# Fitting a nanobody to a carrier domain

How do you bind a surface that mixes grease with negative charge? On our target, a carrier domain-containing protein from Chloroflexota, exposed hydrophobic side chains sit on helices right beside carboxylates. A binder has to cover the former without stranding the latter away from water.

The target sequence: MDKQQIVDKVVQTVAEIQEASGRSAVGIGLSTRPVGGLEDFDSLNGVEATVMLSESLGVNIPEDCNPFISKDGKRALSVGEIADTISTYIGSEALVR

Our starting nanobody (VHH): QVQLAESGGGLVQAGGSLRLSCAASGRTSILKAMGWFRQAPGKERDFVAGIFIKQGWRYYADSVKGRFTITRDNYKNTLYLQMDSLKPEDTAVYYCKGIENYLFGSPRGAVWGQGTLVTVSS

Here is the predicted structure of the unmutated complex.
Amino acid sequence: MDKQQIVDKVVQTVAEIQEASGRSAVGIGLSTRPVGGLEDFDSLNGVEATVMLSESLGVNIPEDCNPFISKDGKRALSVGEIADTISTYIGSEALVR
Amino acid sequence: QVQLAESGGGLVQAGGSLRLSCAASGRTSILKAMGWFRQAPGKERDFVAGIFIKQGWRYYADSVKGRFTITRDNYKNTLYLQMDSLKPEDTAVYYCKGIENYLFGSPRGAVWGQGTLVTVSS
Repeated sequence: MDKQQIVDKVVQTVAEIQEASGRSAVGIGLSTRPVGGLEDFDSLNGVEATVMLSESLGVNIPEDCNPFISKDGKRALSVGEIADTISTYIGSEALVR
Repeated sequence: QVQLAESGGGLVQAGGSLRLSCAASGRTSILKAMGWFRQAPGKERDFVAGIFIKQGWRYYADSVKGRFTITRDNYKNTLYLQMDSLKPEDTAVYYCKGIENYLFGSPRGAVWGQGTLVTVSS
């Protein structure tokens, strides 16, 4: 699975959350920072998206990892940065178990 | 629908402990996830901790890791936040949030409690 496929899954997942919540899903791309950048998308929605991505991609993202937020919690990550983070877990499926 | 009610806030000295509760009522079977947020005076509402009900996965903000523990009693539909080693910077109104499962044909909602005040004196 290449980075573009991961990017597409991130966009699809974030869009699904917005649509299911009655919110706009238009214009989500590589530079979008979903937490704080999309209508009412907060850190708990970031965790929700992470769970959905783990299931849809068949990867084990660590329970304490939220790839939507920087480790210190001060900066929201872009779709591109989220995809980069997720890419590290696809190559290391057993890393956190 | 779902209603959330927080309790357990109060005044505590630094280094002390408090346990917050968030009782969920109504159609609680539709809850997918629950979490705690906090808002200090003049600041934005910040994520504290979250739990996914079916999976049992728990997430924490770095600022509270090792000090706070989120748990849920599925039988009572009550979310807890055990707060240990409290610091003055933990002073805030703490809010419980629930995320509902998508219901076919209807937008799901996010649901919030009313908040409970925690004051940590130095």

Numbering runs sequentially along each chain, with no antibody scheme. Nothing here is measured: every structure and every effect is a prediction.

At the outset, the binder's CDR2 loop lies over the target's Val47 and Val51, while its framework residue Phe37 meets Asp42 and Leu44. Binder Lys32 and Arg108 pair with target Glu48, and binder Lys97 with Asp42. This design is our first lead.

## 1. F52R and Q55R

Together, these CDR2 substitutions are predicted to be severely damaging. In the current lead, Phe52 rests on the target's Val47, Glu48 and Val51, and Gln55 hydrogen-bonds to its Glu55. The variant has no reliable binding pose, so we cannot describe new contacts. Arginine might seem suited to an acidic target, but at position 52 it probably puts charge against valines. We cannot separate the two substitutions here.

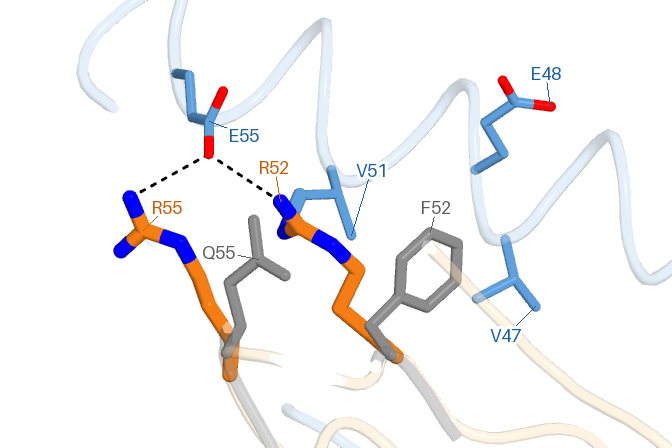
F52R and Q55R beside target Val47, Glu48, Val51 and Glu55, with old side chains gray, new ones orange and target residues blue. These views use one predicted model apiece and draw its polar contacts as dashes; the text goes by what most predictions agree on, which may be fewer bonds.

## 2. F52I and W57Y

This pair is predicted to be highly advantageous. Binder Ile52 touches the same target residues as the phenylalanine: Val47, Glu48 and Val51. Binder Tyr57 keeps the tryptophan's contact with target Val51 but leaves Glu63. Smaller side chains may let CDR2 settle more comfortably, though the contacts alone do not explain so large a gain. Both substitutions go forward.

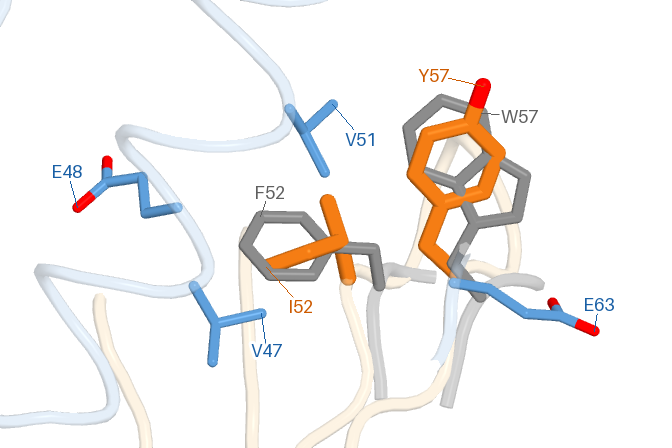
W57Y and F52I with target Val47, Glu48, Val51 and Glu63.

## 3. P107N

Over in CDR3, P107N is predicted to be severely damaging. The proline lies against the target's Ser21 and Gly22, whereas asparagine finds no lasting contact. Next door, binder Arg108 loses its backbone hydrogen bond to target Ala20. Proline restricts the backbone, so it plausibly holds this loop in the shape that bond requires.

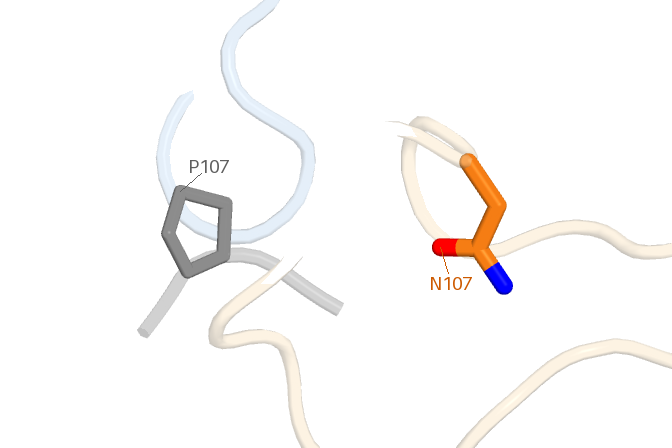
P107N, with the old binder laid onto the new pose and no target residue near enough to draw.

## 4. I30S, K32Y, Q55R and Y57W

Severe damage is predicted for this combination. In the binder's CDR1, position 30 makes no stable contact either way, while Tyr32 still touches target Glu48 but cannot form lysine's salt bridge. Binder Arg55 trades a hydrogen bond to target Glu55 for a salt bridge and leaves Val51. Binder Trp57 keeps Val51 and adds a hydrogen bond to target Glu63. Leaving Glu48 with less compensating charge may outweigh those additions, but no substitution is isolated.

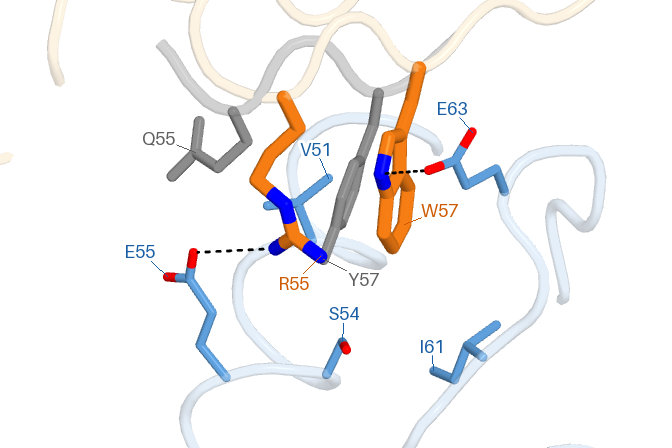
Y57W and Q55R with target Val51, Ser54, Glu55, Ile61 and Glu63.

## 5. Q55N

Shortening this side chain is predicted to be clearly advantageous. Binder Gln55 touches target Val51 and hydrogen-bonds to Glu55; asparagine merely grazes Val51. So where is the gain? Apparently in the neighbors: binder Lys54 now forms a salt bridge with target Glu55, and binder Arg58 engages target Glu63 through a salt bridge and a backbone hydrogen bond. The shorter residue seems to let the loop rearrange. This variant becomes the current lead.

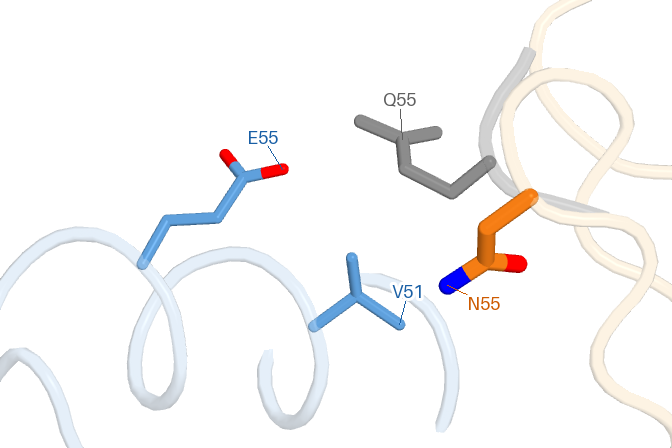
Q55N with target Val51 and Glu55.

## 6. I30S, I52F, N55R and Y57F

These substitutions are jointly predicted to be very damaging. Binder position 30 again stays out of contact. Phe52 keeps the target's Val51 but exchanges Val47 for Glu48. Phe57 spreads over the target's Val47, Thr50 and Val51, where the current lead's tyrosine touches only Glu63. Arg55 packs against target Val51 and pairs with Glu55, and binder Tyr59 gains target Asn66.

However, binder Lys54 and Arg58 lose their bonds to target Glu55 and Glu63. That loss may be what the extra packing fails to repay.

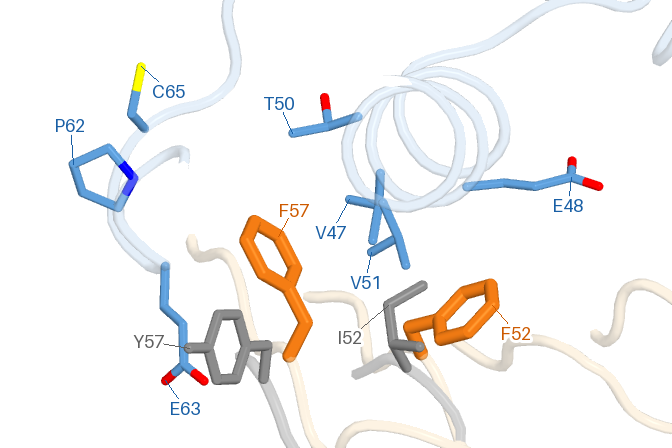
Y57F and I52F with target Val47, Glu48, Thr50, Val51, Pro62, Glu63 and Cys65.

## 7. Y102F

Removing this CDR3 hydroxyl is predicted to be tolerated, with essentially no change. Binder Tyr102 leans on target Ala20, and phenylalanine brushes it more lightly. The hydroxyl appears dispensable, but the current lead stays as it is.

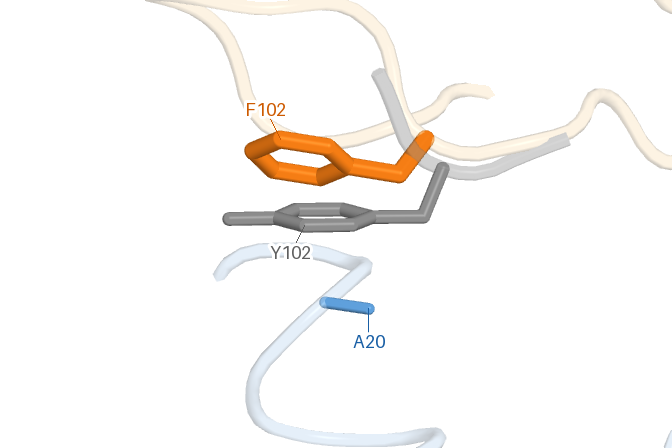
Y102F with target Ala20.

## 8. K54R, Y57R, R58N and Y59V

This rewrite of CDR2 is predicted to be severely damaging. Binder Arg54 preserves the salt bridge to target Glu55. Arg57 adds target Val51 to its Glu63 contact and hydrogen-bonds to the target backbone at Ile61, Pro62 and Cys65, while binder Ile52 gains Glu48.

But Asn58 gives up arginine's bonds to the target's Glu63 and Asp64, and Val59 keeps only Val47, losing Asp64 and Cys65. Further along, binder Tyr60 and Lys65 release target Asp64, and binder Asp62 leaves Asp72. The likely cost is that this whole stretch lets go of the target's acidic loop.

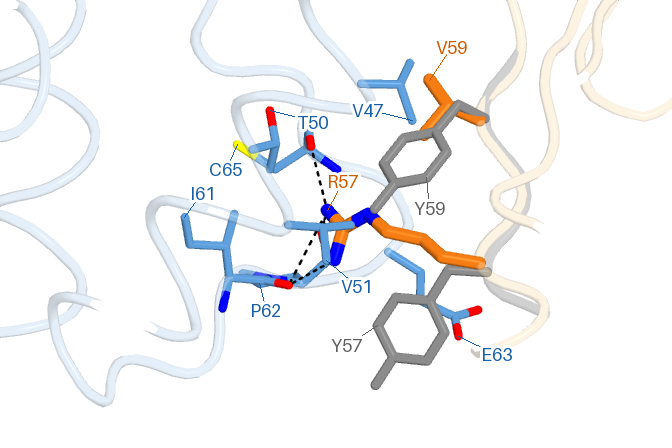
Y57R and Y59V with target Val47, Thr50, Val51, Ile61, Pro62, Glu63 and Cys65.

## 9. S29D, I52Y, Y102F and A110V

Here the combination is predicted to be clearly advantageous. Binder positions 29 and 110 have no persistent target contact before or after, and Phe102 rests on target Ala20 as tyrosine does. Tyr52 keeps the target's Val51 and shifts from Val47 to Glu48, while binder Tyr57 settles onto Val47, Thr50 and Val51.

There are losses: binder Lys32 stops packing against target Glu48, Tyr59 leaves Val47, and Arg58 loses its backbone bond to Asp64. Better coverage of the helix by the two tyrosines is a plausible explanation, but I52Y is not tested alone. All four substitutions enter the current lead.

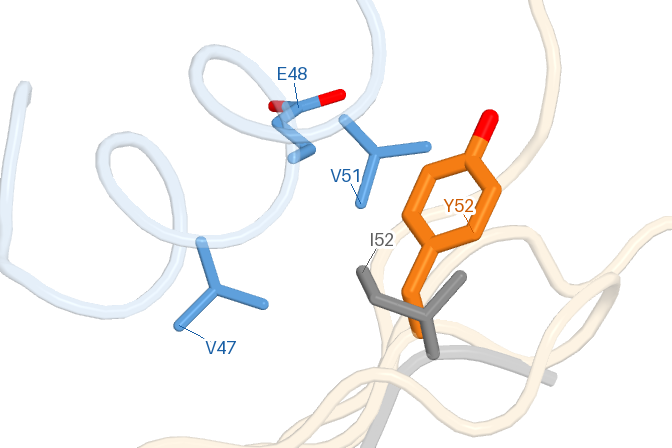
I52Y with target Val47, Glu48 and Val51.

## 10. G35W

G35W is predicted to be severely damaging. Binder Gly35, at the end of CDR1, lies just within reach of target Leu44. With tryptophan there, no dependable pose emerges. A large hydrophobic ring might look like a partner for leucine, but the glycine probably supplies the space that Leu44 occupies.

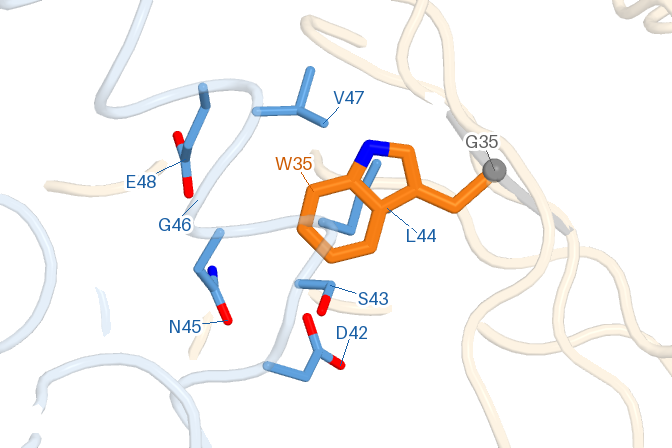
G35W laid onto the earlier design's pose, with target residues Asp42 through Glu48.

## 11. Y59N and R108N

The two asparagines are predicted to be plainly damaging. Binder Tyr59 covers the target's Asp64, Cys65, Asn66 and Ile69; Asn59 keeps only Asn66, albeit with a hydrogen bond. Binder Arg108 bonds to the target's Ala20 backbone, Ser21 and Glu48, whereas Asn108 only skims Ser21 and Arg23. Binder Pro107 also slips off target Gly22. Both replacements look too short for the job, and either could contribute.

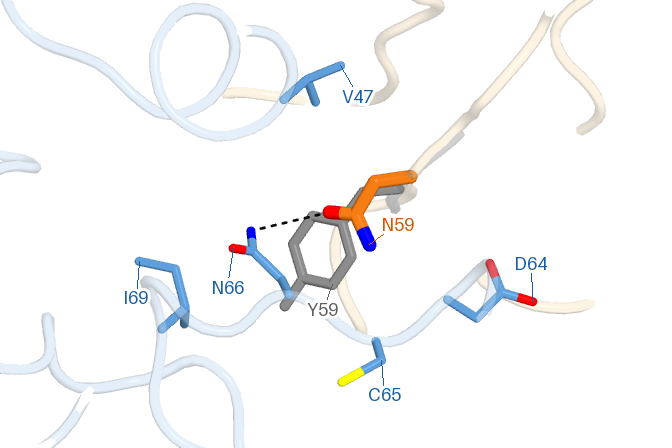
Y59N with target Val47, Asp64, Cys65, Asn66 and Ile69.

## 12. Y57V

For Y57V, the prediction is clear damage. Binder Tyr57 covers the target's Val47, Thr50 and Val51 and hydrogen-bonds to the backbone of Cys65. Valine holds none of these. Binder Phe47 and Tyr59 move onto target Val47, and Lys32 packs against Glu48 as Ile99 leaves it, without making up the loss. Hydrophobicity alone seems insufficient here without reach.

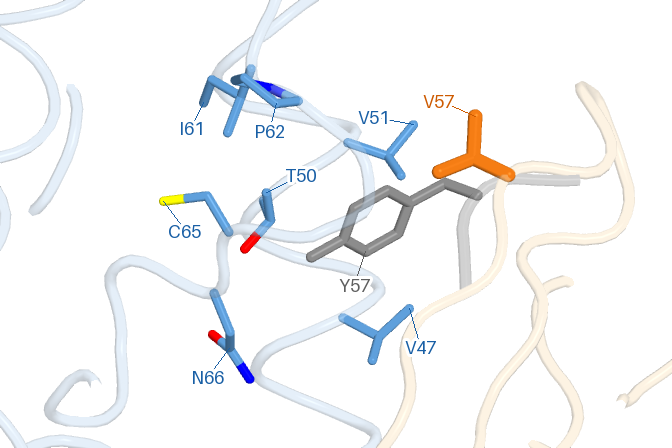
Y57V with target Val47, Thr50, Val51, Ile61, Pro62, Cys65 and Asn66.

## 13. F102L

F102L is predicted to be tolerated, leaving the design about level. Leucine sits against target Ala20 just as phenylalanine does, so this small contact apparently needs no aromatic ring. The current lead keeps Phe102.

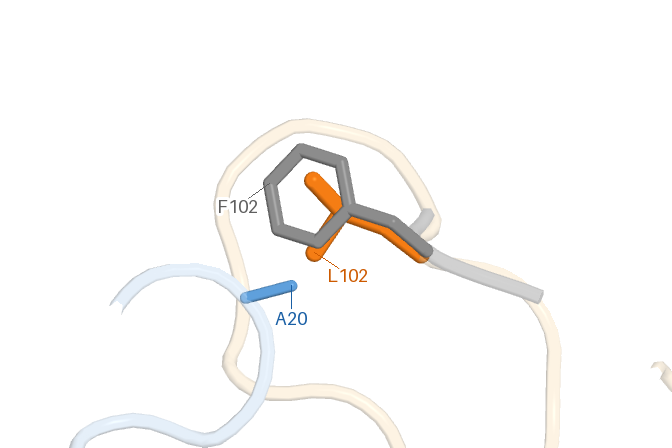
F102L with target Ala20.

## 14. R108Q

On its own, R108Q is predicted to be plainly damaging. The binder loses arginine's salt bridge to target Glu48 and its hydrogen bonds to Ser21 and the Ala20 backbone. Glutamine only grazes the target's Ser21 and Arg23. Binder Pro107 leaves target Gly22, though Lys32 gains packing on Glu48. As with asparagine, a shorter, neutral side chain seems unable to tie these parts of the target together.

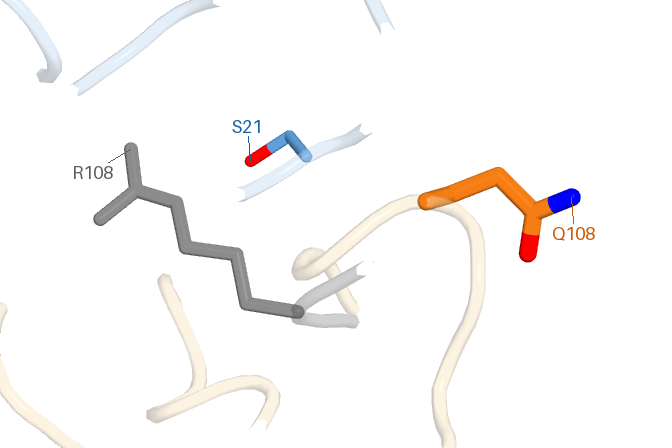
R108Q with target Ser21, the old binder laid onto the new pose.

## 15. Y52K

Lysine at this position is predicted to be severely damaging. Binder Tyr52 lies across the target's Glu48 and Val51, and the variant yields no trustworthy pose. Together with the earlier Arg52 variant, this suggests that the nearby glutamate does not make up for placing a charge on the hydrophobic patch.

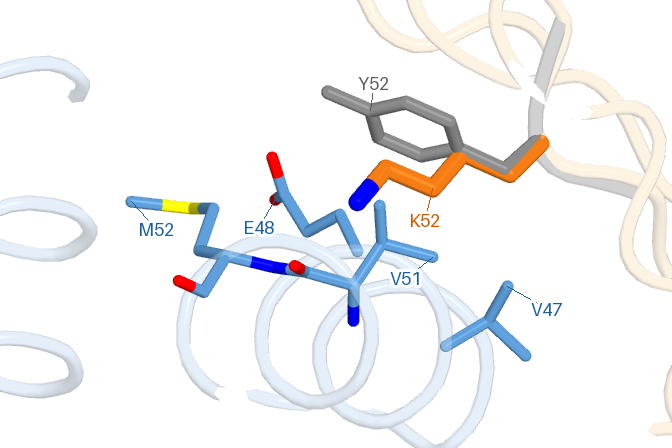
Y52K laid onto the earlier design's pose, with target Val47, Glu48, Val51 and Met52.

## 16. S106R

S106R is predicted to be tolerated, with no real gain or loss. Binder Ser106 only brushes target Ala20, and arginine makes no sustained contact. A charge without a partner seems to add nothing, and the current lead is unchanged.

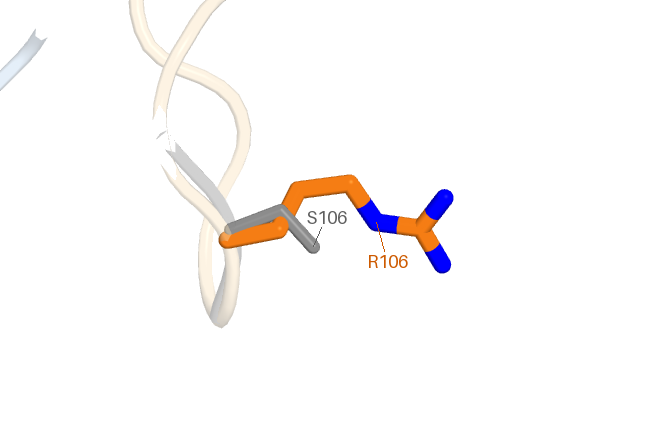
S106R, with no target residue close enough to draw.

## What this target asks of a binder

The best design is variant 9, carrying S29D, F52Y, Q55N, W57Y, Y102F and A110V relative to the start. It is predicted to be far better than the starting nanobody, with a confidently modelled interface.

Its sequence: QVQLAESGGGLVQAGGSLRLSCAASGRTDILKAMGWFRQAPGKERDFVAGIYIKNGYRYYADSVKGRFTITRDNYKNTLYLQMDSLKPEDTAVYYCKGIENFLFGSPRGVVWGQGTLVTVSS

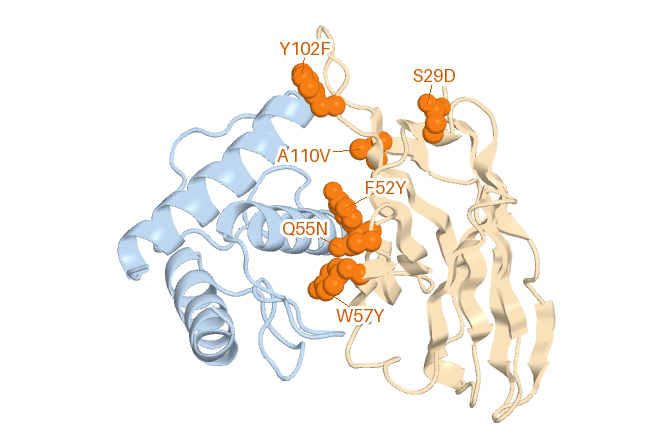
The final complex, with the target pale blue, the binder pale orange and side chains that differ from the start as orange spheres.

The predictions favor uncharged cover for the target's Val47, Thr50 and Val51: tyrosine or isoleucine at binder position 52, and a tyrosine at 57 that can also reach the target backbone. They prefer asparagine to glutamine at 55. Binder Tyr59 covers the adjoining target loop, though its role is never isolated.

Around target Leu44, they favor leaving binder Gly35 small, with Phe37, Phe47 and Ile99 providing the packing. In CDR3, they favor Pro107 followed by Arg108, which links the target's Ala20 and Ser21 to Glu48. Positive charge also finds partners at binder Lys32, Lys65 and Lys97, facing target Glu48, Asp64 and Asp42 respectively. Binder position 102 accepts tyrosine, phenylalanine or leucine, and 106 accepts serine or arginine.

The predictions argue against positive charge at binder position 52, bulk at 35, a short side chain at 57, and giving up Pro107 or Arg108. They favor charge that meets a carboxylate while leaving the hydrophobic patch covered.